# Fitting a nanobody to a helical patch of YhcF

The surface covered by this nanobody combines helices and a neighbouring loop, with nonpolar side chains lying beside charged ones. It belongs to YhcF, a GntR-family DNA-binding transcriptional regulator from Deinococcus. Every structure and binding outcome described here comes from computation rather than experiment.

Target sequence: MNDTPLNDPSSKPGELLALLATQVGKPGSLPVYLQLRQALAQAIQDGRLRPGDSLPAVRALASALALAPNTVAKTYALLQDDGLTENRAGAGTRVRADSAAGQQSGLLELRRCLQELKAAGVRPDELRALVDEVLAG

Starting nanobody: QVKLEESGGGLVQAGGSLRLSCAASGSTSSLADMGWFRQAPGKEREFVADIELGGGGRYYADSVKGRFTIYRDNYKNTVYLQMNSLKPEDTAVYYCNAFDASAAKFYWGQGTQVTVSS

Computed backbone of the complex, before any changes:
């Protein structure tokens, strides 16, 4: 009974939406599309949106944030121009793996995993062997 | 389809003023807004100002509010950025941009250098 649906806001789309709702739509000097662009760029930088992740459809996100669809479309166009996302016909917009932000996020995640394994007693030779195995493919 | 040409950059002493111009040509009828971003060496491009072409709303970054004014000339599809009380930290390449609402696409100019010496 006390298991509140933390998992509902913890679903990947639900977590992203909750984060965006706290950061976007505030009165201020920046247009709302730049507020949204910054929030999404930060989510990519922080690894909340990982390479290959799809962004919500324009109309769905606009409805969820009570924004005009053109505001969200403008945000997505700017993310694409900045090289953070790519648009595929019929498949929507997704985070690029080869952007500097996406690569930085992936490398930070790898660093954290390696540090945790070292702390757990995994030897450096075992870590190197795993990395070599993954890179050999 | 849309070409943006910036002008008006240059070298100026701190405390001075410059006016940047951005002329839009080509298929301009569906442009929703025009504005300015800037990029200093080693830094990310940042928002400076924007003007809505339909409603005239104007927006400024906090770092330039009260010093910079964006406005338009309806006759020439030209937007201006009046920059007063310039500081060395305003030194950057200034890029004009425009958003085409029907194409859902940004257009960018090639940039104009503004250098503010102390």

Numbering is sequential along each chain, not an antibody scheme. Each step makes substitutions in the reference, the best nanobody so far, and is compared with it.

## The helix around target K74 and the loop at P31

Initially, binder D33 in CDR1 forms a salt bridge with target K74, while F99 and F106 in CDR3 lie against the same lysine. Binder Y59 in CDR2 meets target P31, and framework residues make further contacts.

Step 1 changes D to V at position 33 and F to L at position 106. Predicted affinity falls sharply. Valine cannot form the salt bridge, and leucine is smaller than the ring that covers target Y33, K74, A77 and L78. Either could matter, but the variant cannot be placed reliably, so its contacts are unknown.

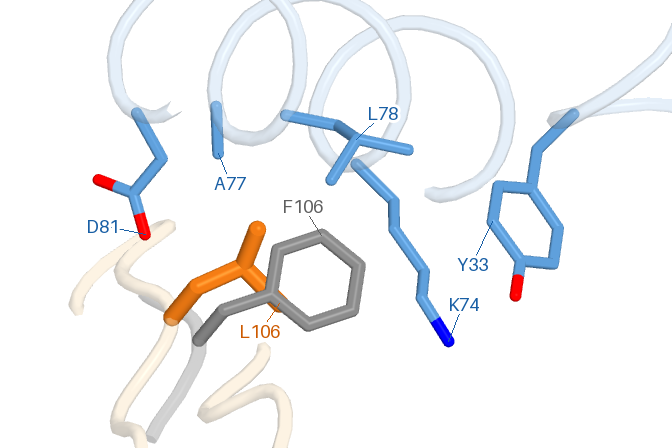
F to L at position 106, with the old side chain in gray, the new in orange, and target Y33, K74, A77, L78 and D81 in blue. Here and below, any dashes link polar atoms that lie close in one sampled model; a bond that most other predictions lack is treated as absent in the text.

Step 2 combines D to W at position 33, F to I at position 99 and F to I at position 106. The predicted effect is strongly negative. No dependable binding arrangement emerges, perhaps because target K74 loses its charged partner and its aromatic neighbours together.

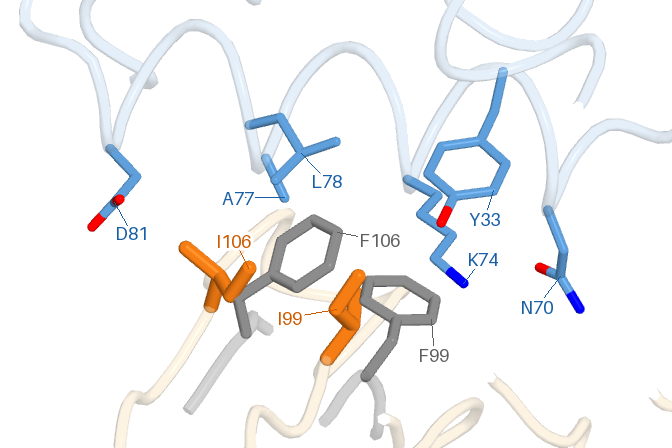
F to I at positions 99 and 106, near target Y33, K74, A77 and L78.

Step 3 changes Y to F at position 59 and F to M at position 106. Predicted affinity rises, and this becomes the reference. Binder F59 still rests on target P31 without the hydroxyl. Flexible, nonpolar M106 keeps target K74 and L78 but gives up Y33 and A77, so the contacts alone do not explain the gain.

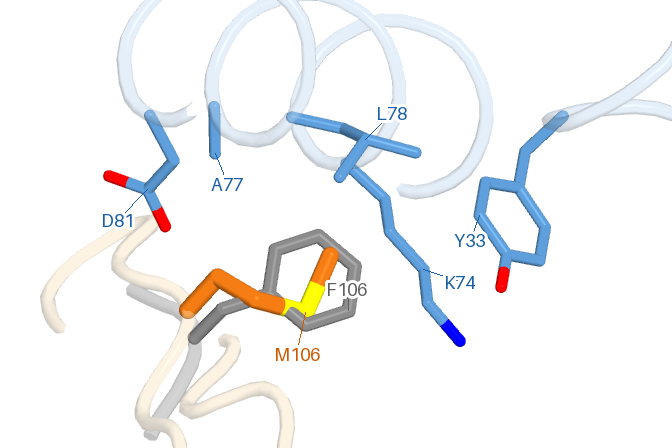
F to M at position 106, beside target Y33, K74, A77 and L78.

## CDR3 beside target N70 and A73

Step 4 brings G to N at position 55, F to W at position 99 and A to R at position 101. The predicted effect is positive, and all three carry forward. Where binder F99 lay on target A73 and K74, W99 also reaches N70 and A77 and hydrogen-bonds to N70. Tryptophan's broad ring and NH group plausibly suit this partly polar surface.

Binder R101 turns a glancing touch on target N70 into packing, framework F37 gains target L78, and N55 in CDR2, like the glycine, makes no lasting contact. No single substitution can be credited.

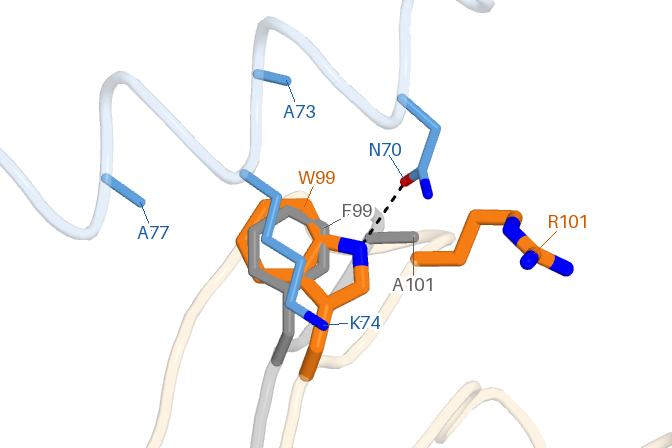
F to W at position 99 and A to R at position 101, with target N70, A73, K74 and A77.

Step 5 changes S to D at position 102 and A to L at position 104. Predicted affinity rises, making this the reference. Position 102 has no stable contact before or after, while L104 newly grazes target N70 and A73. Binder R101 trades its packing on target N70 for a backbone hydrogen bond, which suggests a small adjustment of CDR3.

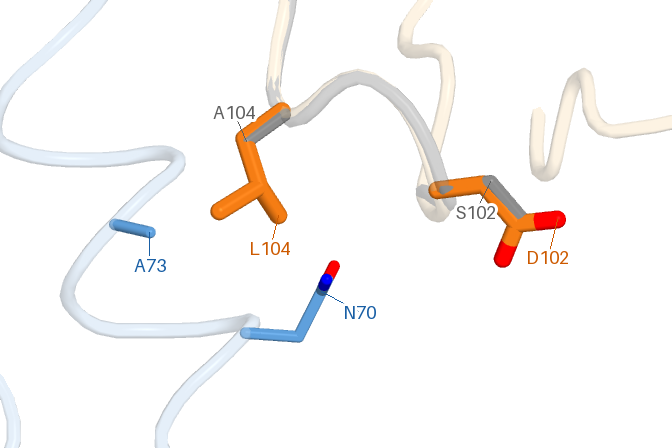
S to D at position 102 and A to L at position 104, with target N70 and A73.

Step 6 combines W to Y at position 99, L to Q at position 104 and M to W at position 106. Predicted affinity falls. Binder W106 adds target Y33, A77 and a hydrogen bond to the K74 backbone, and Q104 brushes target A73 and A77. However, Y99 retains only target K74, binder F37 loses target L78, and R101 loses its hydrogen bond. These losses apparently outweigh the gains.

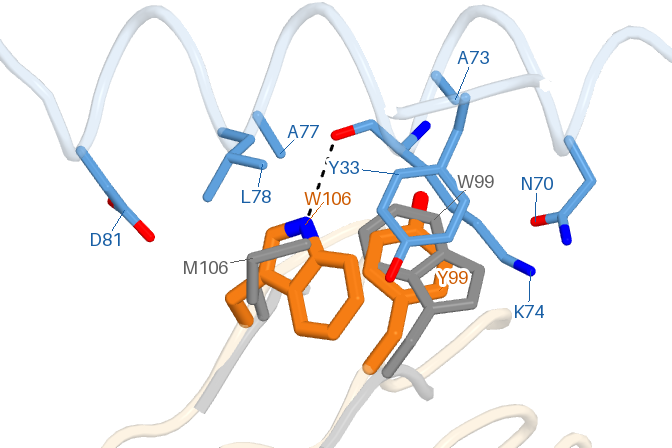
W to Y at position 99 and M to W at position 106, near target Y33, N70, K74 and L78.

Step 7 changes F to Y at position 59, W to N at position 99 and R to T at position 101. The predicted effect is large and negative. There is no trustworthy complex to inspect, but asparagine is probably too small to span target N70, A73, K74 and A77 as tryptophan does.

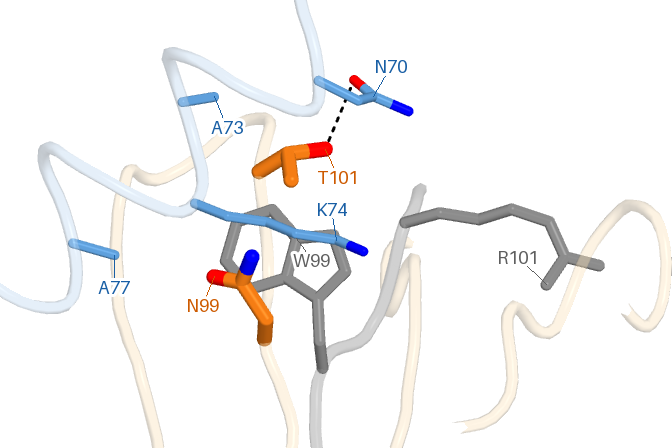
W to N at position 99 and R to T at position 101, with target N70, A73, K74 and A77.

Step 8 pairs F to M at position 59 with W to V at position 99, and predicted affinity falls. Binder M59 holds only target P31, whereas the reference's F59 also covers L30, and V99 holds only target K74. The nanobody shifts, its E52 gaining a salt bridge to K74. Hydrogen bonds to target S29 and N70 disappear, and the new charge pair seems not to compensate.

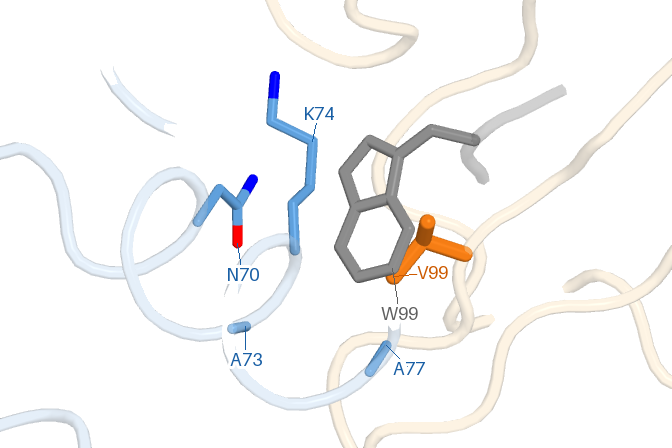
W to V at position 99, beside target N70, A73, K74 and A77.

## Partners of target K74, N70 and the L30–P31 loop

Step 9 changes D to S at position 33 and R to L at position 101. The predicted effect is negative. A hydrogen bond replaces the salt bridge to target K74, and packing replaces the backbone hydrogen bond with target N70. Losing the charge attraction is a plausible cost, though the two substitutions cannot be separated.

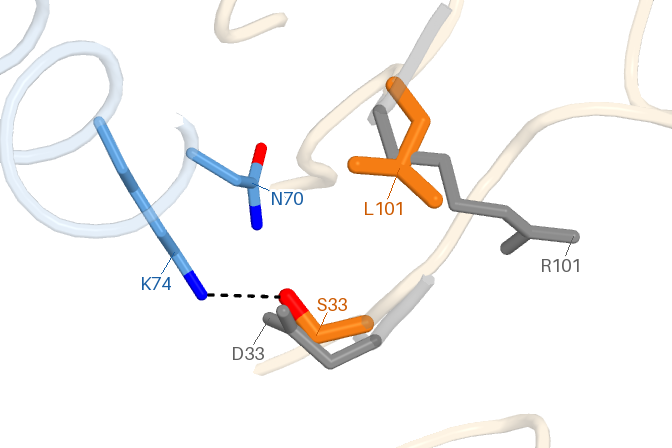
D to S at position 33 and R to L at position 101, with target N70 and K74.

Step 10 brings F to L at position 59, W to Y at position 99 and L to R at position 104. Predicted affinity falls. Binder R104 settles on target A73 and M106 gains A77, but L59 misses target L30 and Y99 misses N70 and A73. Framework F37 and W108 both leave target L78, and R101 loses its hydrogen bond, so the disturbance extends beyond the substituted positions.

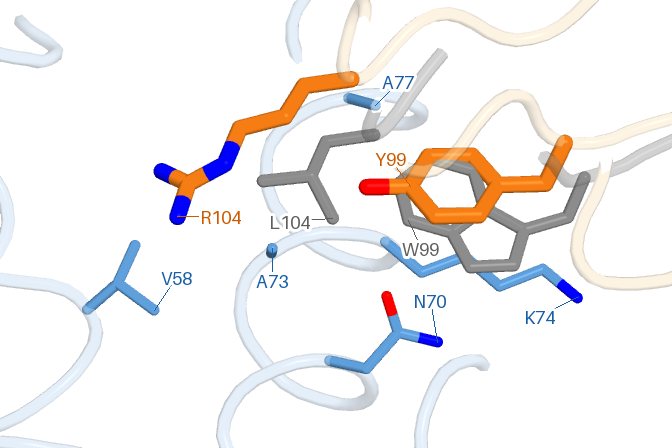
W to Y at position 99 and L to R at position 104, near target N70, A73, K74 and A77.

Step 11 changes F to Y at position 59, R to M at position 101 and L to G at position 104, with a negative predicted effect. Binder Y59 keeps target P31 but not L30, M101 lies against target N70 without the hydrogen bond, and G104 loses leucine's light touch. Several small losses may be adding up.

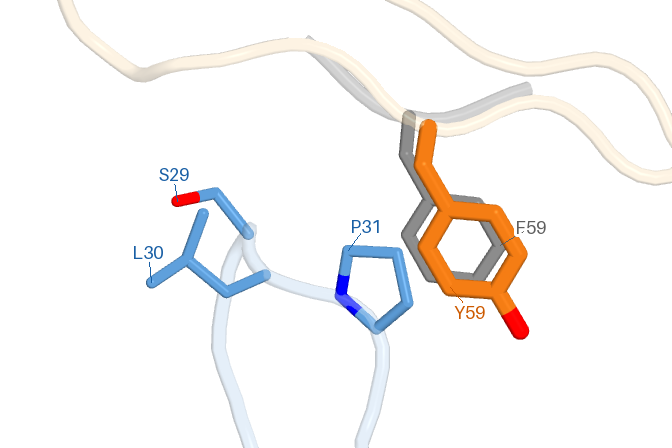
F to Y at position 59, beside target S29, L30 and P31.

## The surface between target K74 and L78

Step 12 changes W to H at position 99 and M to R at position 106. Predicted affinity falls steeply. The variant has no reliable placement, but histidine offers less surface than tryptophan, and arginine would bring positive charge to where methionine meets target K74 and L78.

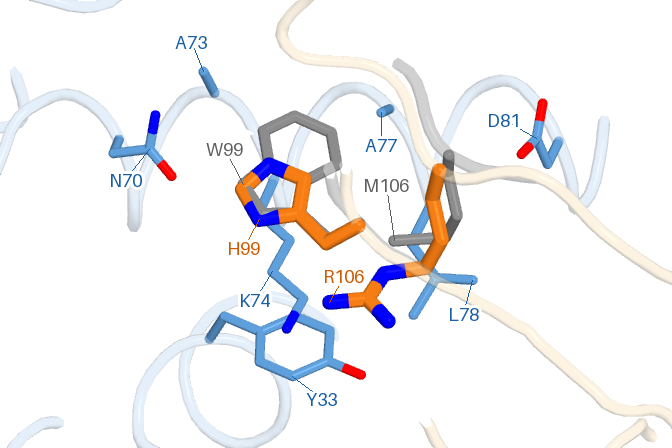
W to H at position 99 and M to R at position 106, overlaid on the reference's pose near target N70, K74 and L78.

Step 13 combines W to E at position 99, R to T at position 101 and M to K at position 106. The predicted effect is strongly negative. Again the new contacts are uncertain. Charged groups are costly to remove from water, which may make them poor replacements for the packing of binder W99 and M106.

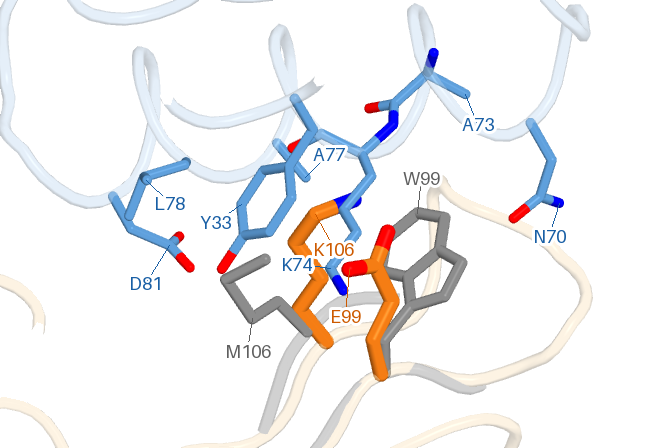
W to E at position 99 and M to K at position 106, overlaid on the reference's pose near target N70, K74 and L78.

Step 14 changes L to I at position 104 and M to Q at position 106. Predicted affinity falls a long way. Binder I104 skims target N70 and A73 as leucine does. Q106 lies on target A77 and L78 but swaps packing on K74 for a hydrogen bond to its backbone. A polar amide in this largely nonpolar spot is the likelier cause, though isoleucine could also alter the loop.

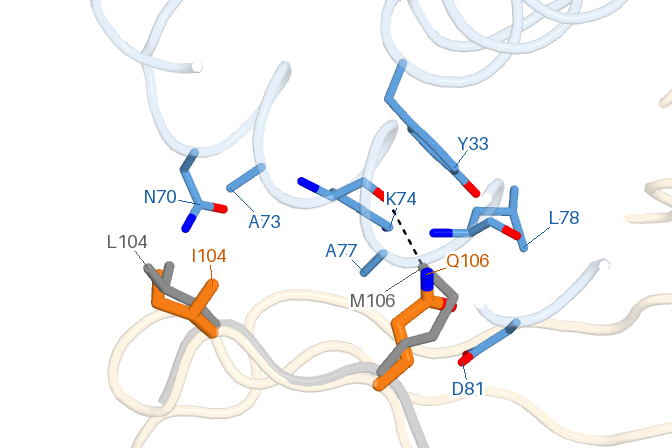
L to I at position 104 and M to Q at position 106, with target N70, A73, K74, A77 and L78.

## Target K74 and the loop from S29 to P31

Step 15 changes D to S at position 33, F to Q at position 59 and R to L at position 101. The predicted effect is negative. Binder S33 and L101 behave as in step 9, while Q59 keeps target P31 but loses L30. Binder D62 also loses its hydrogen bond to target S29, and F37 leaves target L78, suggesting a looser framework fit.

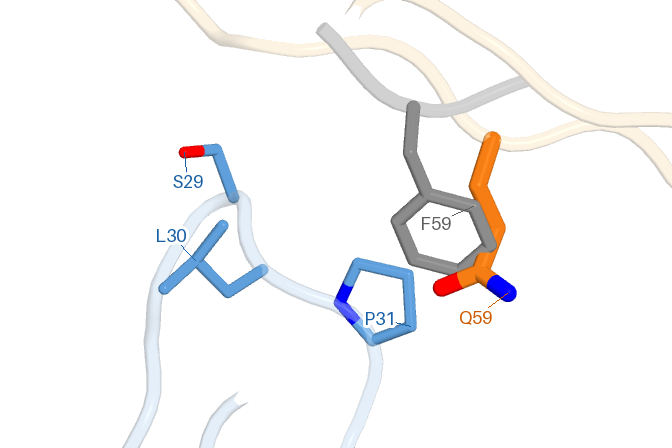
F to Q at position 59, beside target S29, L30 and P31.

## The whole interface

The best design is the one from step 5, carrying N55, F59, W99, R101, D102, L104 and M106. Its predicted affinity is far above the starting design's, and its modelled interface is moderately confident.

Final nanobody: QVKLEESGGGLVQAGGSLRLSCAASGSTSSLADMGWFRQAPGKEREFVADIELGNGGRFYADSVKGRFTIYRDNYKNTVYLQMNSLKPEDTAVYYCNAWDRDALKMYWGQGTQVTVSS

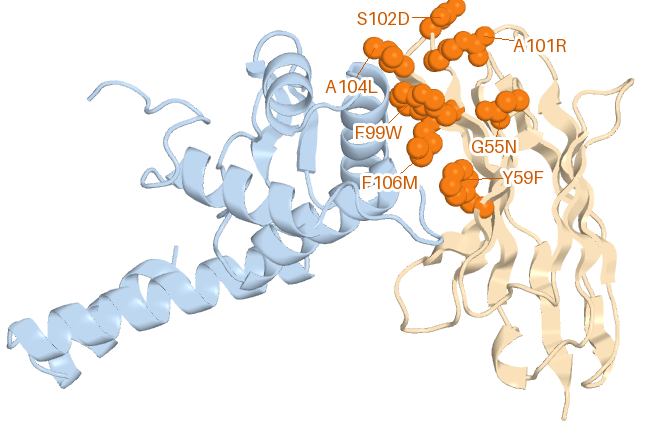
The final complex, with the target in pale blue, the binder in pale orange, and side chains that differ from the start as orange spheres.

The predictions favor surrounding target K74 with an acidic side chain at binder position 33, tryptophan at 99 and flexible, nonpolar methionine at 106. They also favor phenylalanine at 59 over target L30 and P31, and a CDR3 that lets R101 make its backbone hydrogen bond with target N70. The framework supplies the rest: aromatic F37, F47 and W108 cover nonpolar target residues, D62 and W108 hydrogen-bond to target S29 and D81, and E44 and R45 form salt bridges with target R37 and D82.

Because substitutions always come in groups, each preference is an inference. Within that limit, the predictions argue against removing the charge at 33, shrinking the side chain at 99, or placing a polar or charged one at 106.